Nanobody variants against a DUF3820 family protein

The nanobody covers a mostly helical surface of a DUF3820 family protein from Gammaproteobacteria, where several leucines lie alongside a glutamate, an asparagine and the N-terminal loop. All structures and binding outcomes described here are computed rather than measured.

Target sequence: MAAPADPQLLLTLARPMLYGKYRGRRIIDLPEPYLVWLARSGFAAGALGQTLALAYEIKLNGLTPMVIPIINRMSE

Starting nanobody: QLQLVESGGGLVQAGGSMRLSCAASRNIGFYIMGWHRQAPGKQRELVAKIIVIITIYADSVKGRFTISRDNTKNTVYLQMNSLKVEDTAVYYCAARSLGGPVDYWGQGTQVTVSS

Predicted structure:
Amino acid sequence: MAAPADPQLLLTLARPMLYGKYRGRRIIDLPEPYLVWLARSGFAAGALGQTLALAYEIKLNGLTPMVIPIINRMSE
Amino acid sequence: QLQLVESGGGLVQAGGSMRLSCAASRNIGFYIMGWHRQAPGKQRELVAKIIVIITIYADSVKGRFTISRDNTKNTVYLQMNSLKVEDTAVYYCAARSLGGPVDYWGQGTQVTVSS
């Protein structure tokens, strides 16, 4: 199986949250305190949990302004 | 269990260049990969990390070091240019899985920069 394309992993951050207070909001748009809370509780297994963990790391490192333009360009 | 093996270290003159490699025992596409270093008597410090395609560097190495990875080869690289005596340390490859708290570390490779 070929490894996934690295930039394409960022596109998953544009997918909607599937549950909870912010259901439907793009995962990259979730508030940092909410992602911190999820991290303490343990991210869900599977693809959604991996995407949430990625968003958490992006926000923790202050990278959201860099990531948003990339996602917007790739989504078009 | 992810295993990480560093290579490429050794002795180099100040001002010189060196490339470190870190071979992973399985696919690294869902890991945050990084390089840390530890000089004698000092705490281990972050040198560089890569989150998907986004790179982050310690201030002391910005402009001189470049982290990259090749997910098809399960390998992470650290290109070190304009080396200084202060860069002398044991360099460690590290991985953290997305969604998990587990850190994996290699055994380290010595880099010695002579004046």

Residues are numbered sequentially along each chain, not by an antibody scheme. In the starting model, CDR2 spans the target from D6, L9 and L10 to N61, L63 and M66, while CDR1 and CDR3 both reach target E57. Each round mutates the current lead, the best binder so far, and is compared with it.

1. V52→M is predicted to destabilize binding. In CDR2, V52 rests against target D6, L9, L10 and L54, whereas the methionine variant cannot be placed reliably. The longer side chain probably overfills this leucine-lined site, and valine stays.

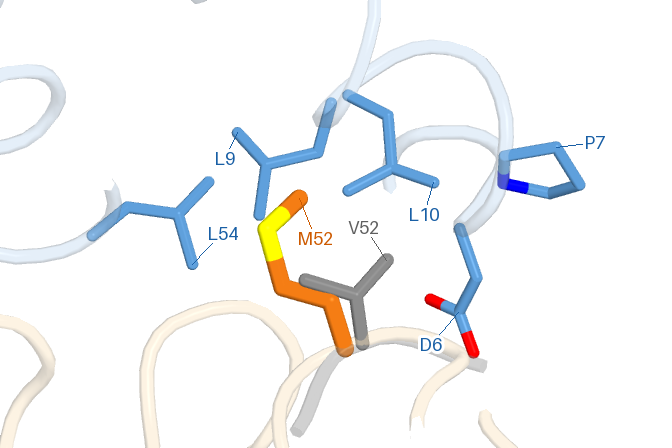
V52→M overlaid on the earlier pose near target D6, L9, L10 and L54, with the old side chain gray, the new one orange and target residues blue. Each close-up shows one of several predicted models, with close polar atoms joined by dashes; the description keeps to bonds found in a majority of the models.

2. With I54→E + I56→S, the binder is expected to bind less readily. In CDR2, I54 covers target L63 and M66, and I56 lies against target N61. The variant has no dependable pose and is dropped. Polar replacements plausibly suit this largely nonpolar patch poorly, though neither is tested alone.

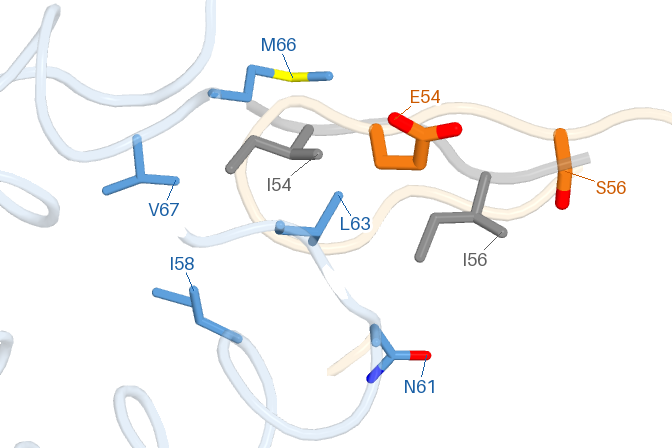
I54→E + I56→S beside target N61, L63 and M66.

3. Modelling places K49→T + V52→L below the current lead. These CDR2 mutations remove the lysine that hydrogen-bonds to target N61 and enlarge the valine facing the target leucines. No clear binding mode emerges, and either the missing bond or crowding could be responsible.

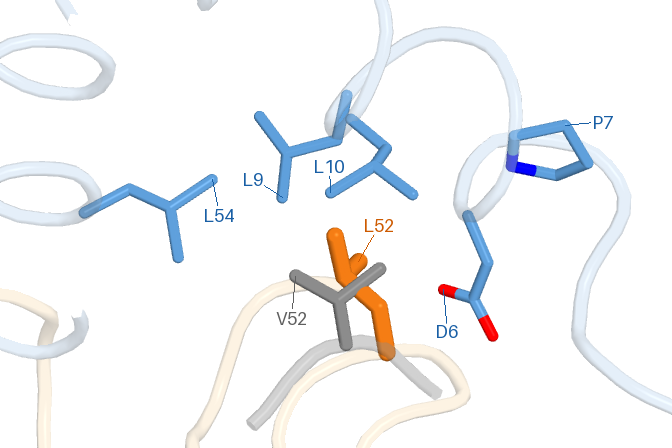
V52→L among target D6, L9, L10 and L54.

4. Owing to N27→L + I51→Q, the modelled complex weakens. N27 in CDR1 has no stable target contact, and I51 in CDR2 only grazes target L54, I58, N61 and L63. The variant's placement is uncertain, so contacts explain little, although glutamine may disturb nonpolar packing around CDR2.

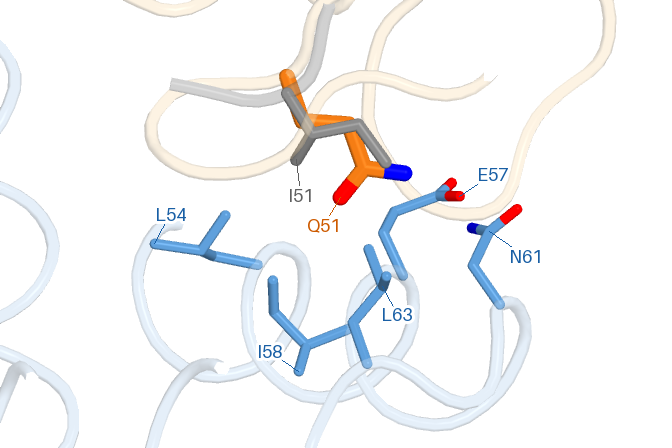
I51→Q overlaid on the earlier pose near target L54, I58, N61 and L63.

5. For F30→L, the computed effect on binding is stabilizing. The CDR1 phenylalanine sits against target L9 and Q50, while leucine only brushes target P4 and Q50. Lighter contact does not itself explain the gain, but removing the rigid ring may let the binder seat better. This variant becomes the current lead.

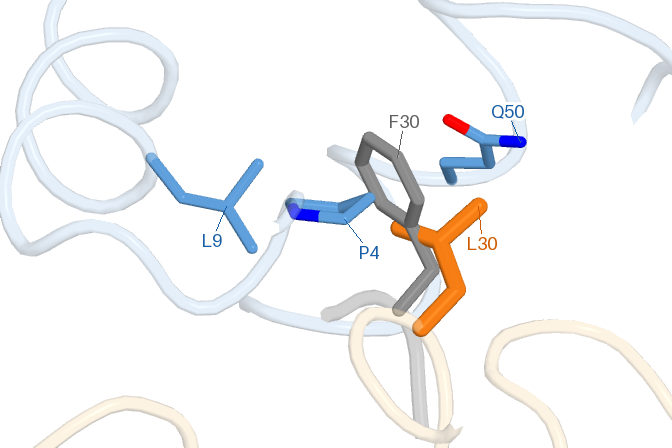
F30→L with target P4, L9 and Q50.

6. Carrying V52→A, the binder is predicted to engage the target less readily. Valine contacts target L9, L10 and L54, whereas alanine meets D6 and keeps only L10 among the leucines. Together with round 1, this suggests a site closely matched to the size of valine, which is retained.

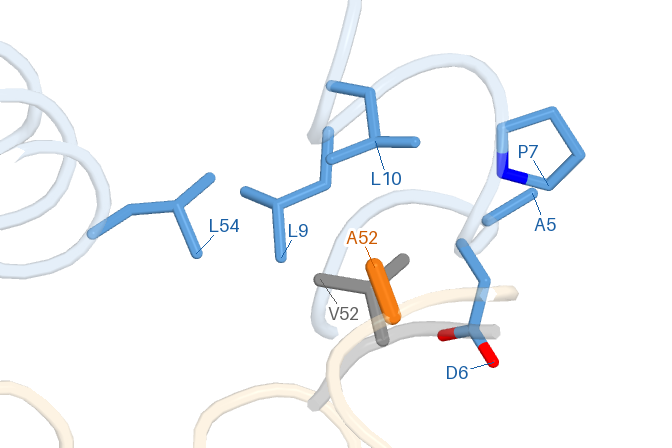
V52→A facing target D6, L9, L10 and L54.

7. G29→Y + I32→N ranks far below the current lead in predicted binding. In CDR1, G29 skims target P4 and A5, and I32 leans on target E57. The variant cannot be positioned with confidence. A bulky ring beside the target loop, loss of the isoleucine's packing, or both may account for this.

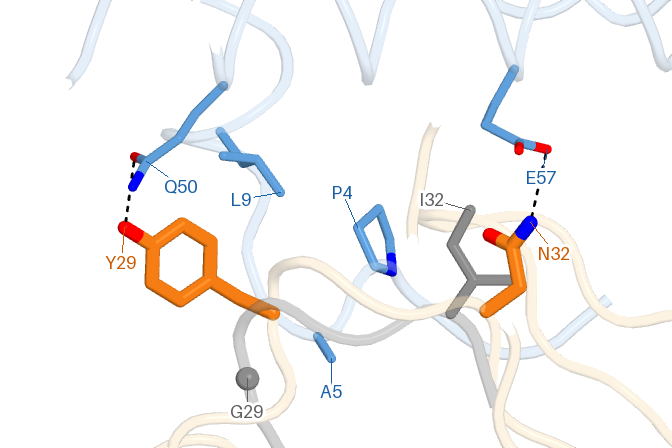
G29→Y + I32→N near target P4, A5 and E57.

8. With I51→P, the predicted complex weakens sharply. I51 makes only glancing contact with target L54, E57, N61 and L63, yet the proline variant has no reliable pose. Proline restricts the backbone and lacks an amide hydrogen, so it may distort the CDR2 segment that presents V52, I53 and I54.

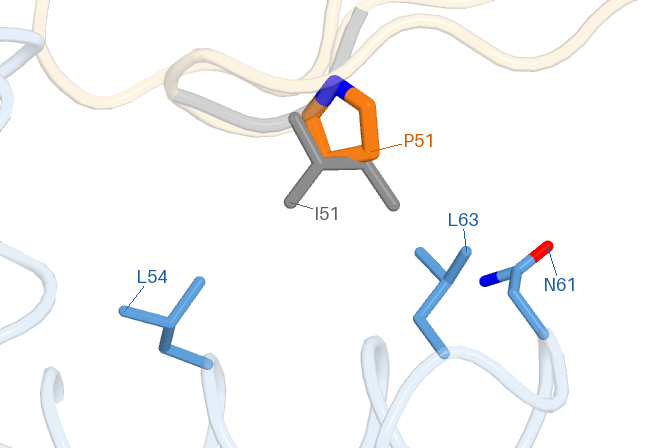
I51→P overlaid on the earlier pose beside target L54, N61 and L63.

9. G29→S + S97→L is computed to stabilize binding. In CDR1, position 29 shifts its light contact from target P4 and A5 to D6. In CDR3, position 97, previously without a steady partner, now grazes target E57, and the backbone of binder G99 gains a hydrogen bond to that glutamate. CDR3 may settle differently, but neither mutation can be credited alone. Both are carried forward.

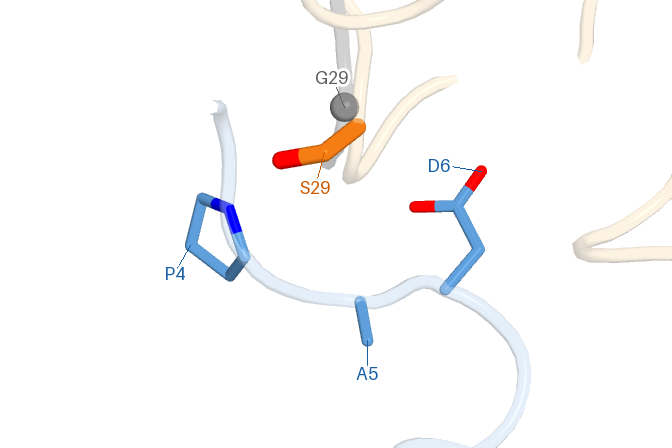
G29→S next to target P4, A5 and D6.

10. After I32→R, the binder is expected to bind far less readily. Arginine replaces packing against target E57 with a salt bridge, but binder R96 loses its own bridge to E57 and G99 loses its hydrogen bond. New packing of binder L30 on target L9 and binder L98 on target A53 does not compensate. The added charge appears to compete with CDR3 for the same carboxylate, and I32 stays.

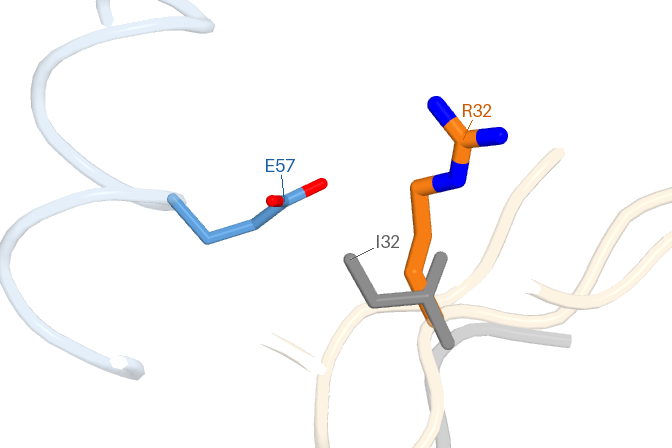
I32→R beside target E57.

11. The prediction puts I53→F below the current lead. At this CDR2 position, phenylalanine keeps the contacts with target P7 and L10 and also reaches target I70. The wider contact does not explain the decline, though a flat ring may fit less well than a branched chain.

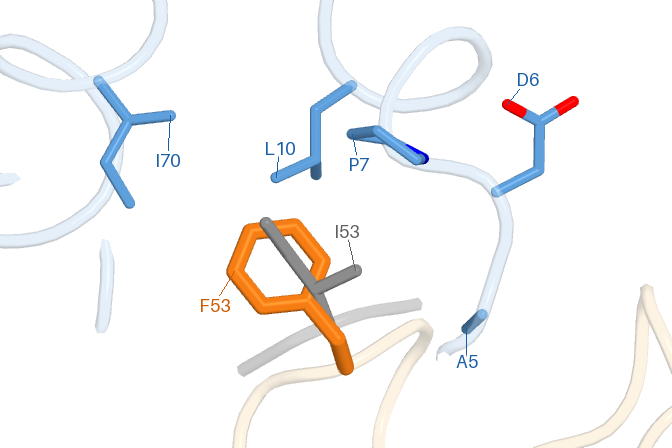
I53→F with target P7, L10 and I70.

12. Owing to I56→V + G99→R, the modelled complex weakens greatly. In the current lead, I56 lies against target N61 and L63, and the G99 backbone bonds to target E57. The variant finds no dependable pose and is dropped. Arginine may crowd CDR3, but this round cannot separate the two mutations.

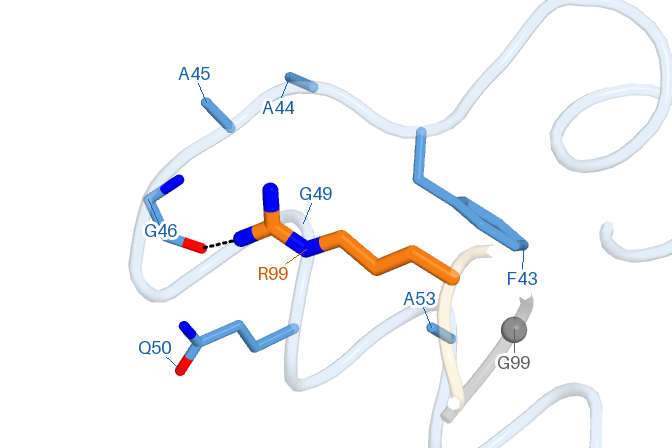
G99→R near target F43, Q50 and A53.

13. R96→Y is predicted to be strongly destabilizing for binding. In CDR3, R96 forms a salt bridge with target E57, which neutral tyrosine cannot reproduce, and the variant's placement is unresolved. Loss of positive charge near the glutamate is a likely cause.

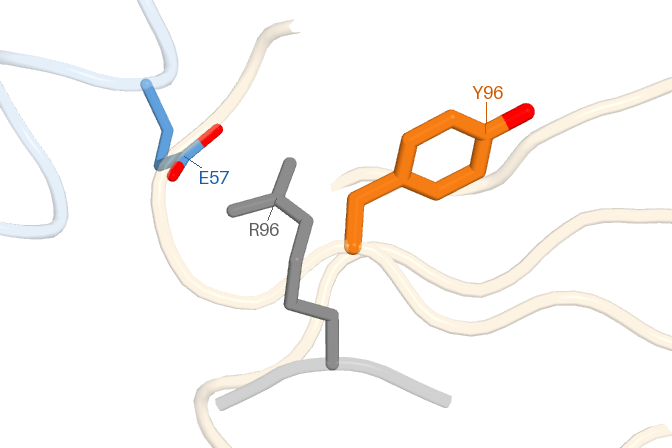
R96→Y beside target E57.

14. With N27→Y + I51→E, the binder is predicted to bind much less readily. N27 has no lasting target contact, while I51 rests on target N61 in the current lead. No reliable pose results. A charge at position 51 may disrupt CDR2 packing, although the tyrosine could also contribute.

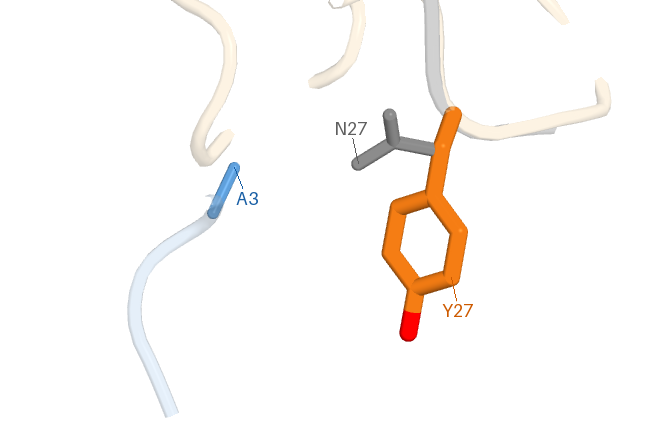
N27→Y overlaid on the earlier pose near target A3.

15. Modelling places G99→L far below the current lead. Glycine bonds to target E57 through its backbone, whereas the leucine variant has no clear binding mode. As the arginine in round 12 also suggests, this part of CDR3 may lack room for a large side chain or need glycine's flexibility.

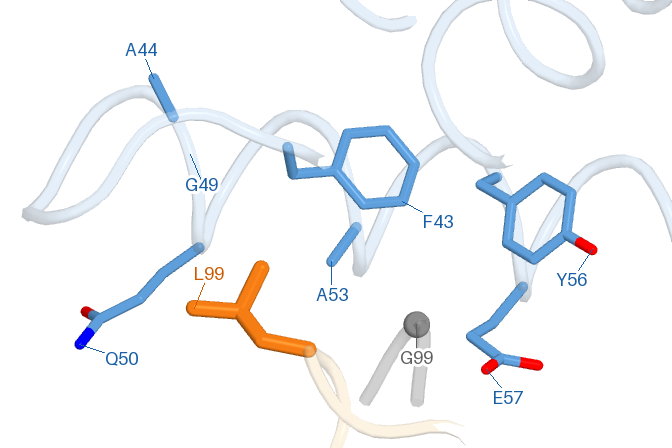
G99→L overlaid on the earlier pose near target F43, A53, Y56 and E57.

16. Owing to T55→P + I56→V, the predicted complex strengthens. In CDR2, position 55 has no steady target contact before or after, and V56 keeps target L63 while releasing N61. Binder L30 gains packing on target L9 and binder L98 on target A53, while G99 loses its hydrogen bond to target E57. Proline may stiffen CDR2 in a useful shape, but its effect is not isolated. Both mutations join the current lead.

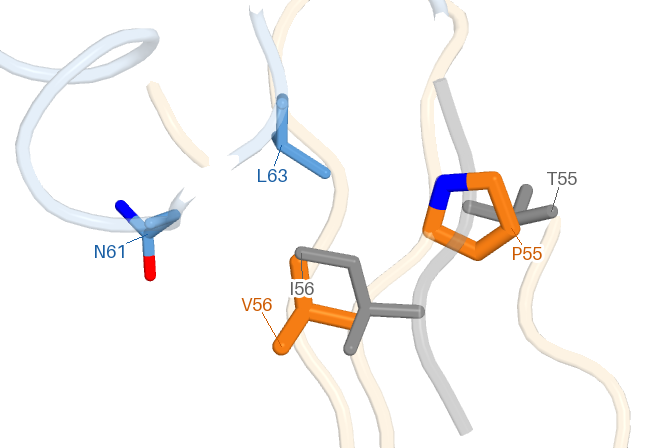
T55→P + I56→V with target N61 and L63.

17. For I51→V + I53→V, the computed effect on binding is destabilizing. Position 51 goes from several faint contacts to packing on target L63. Position 53 keeps target A5 and P7 but trades L10 for D6, and binder D70 gains contact with target A3. Losing the leucine contact may be the cost, though the two mutations are not separated. Both isoleucines stay.

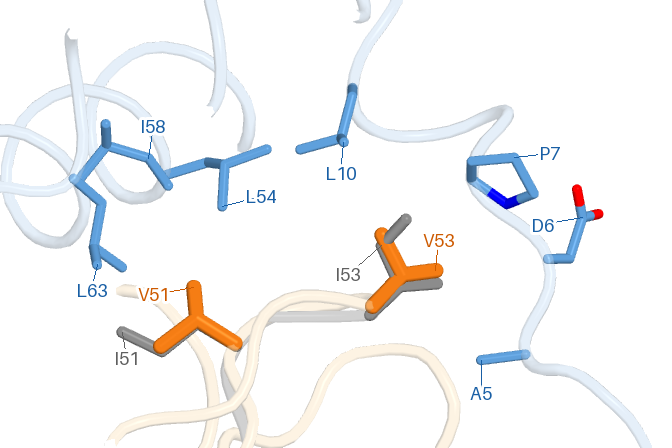
I51→V + I53→V among target A5, D6, P7, L10 and L63.

18. Carrying I53→G, the binder is expected to bind far less readily. Isoleucine covers target A5, P7 and L10, whereas glycine scarcely reaches A5. Binder V52 picks up target D6, but binder I54 loses target M66, suggesting that removing this side chain also unsettles its neighbors.

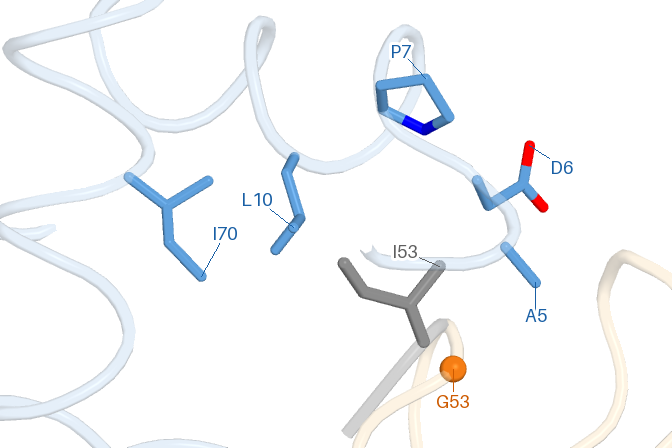
I53→G facing target A5, P7 and L10.

The best design overall comes from round 16 and carries G29→S + F30→L + T55→P + I56→V + S97→L. Its predicted binding ranks far above that of the start, and its interface is modelled with moderate confidence.

Final nanobody: QLQLVESGGGLVQAGGSMRLSCAASRNISLYIMGWHRQAPGKQRELVAKIIVIIPVYADSVKGRFTISRDNTKNTVYLQMNSLKVEDTAVYYCAARLLGGPVDYWGQGTQVTVSS

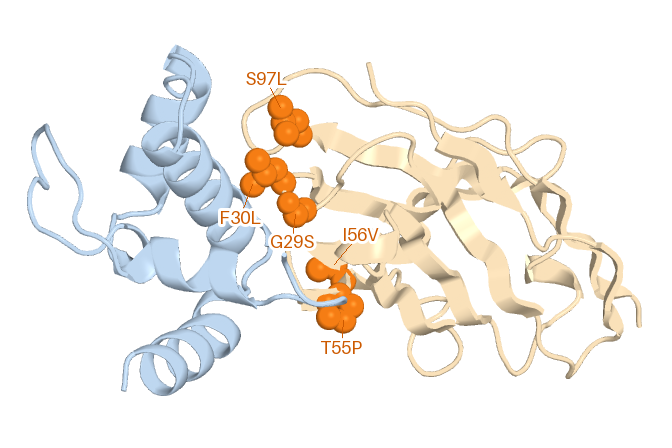
The whole final complex, with the target pale blue, the binder pale orange and side chains that differ from the start as orange spheres.

Against this target, the predictions favor a CDR2 with closely sized aliphatic side chains. Binder V52 fits target L9, L10 and L54, binder I53 covers target A5, P7 and L10, and binder I54 meets target L63 and M66, with V56 also on L63. Around this core, the preferred design has leucine rather than phenylalanine at binder position 30, I32 against target E57, and L98 on target A53 and L54. Binder K49 hydrogen-bonds to target N61, and framework D70 and N71 hold target P4 through packing and a backbone hydrogen bond.

The predictions also favor keeping binder I51, R96 and G99, even though none is among the final model's main contacts. They disfavor larger or smaller side chains at binder positions 52 and 53, proline at 51, a competing arginine at 32 and bulk at 99. Polar replacements at 32, 51, 54 and 56 also look unfavorable, although that evidence comes from paired mutations.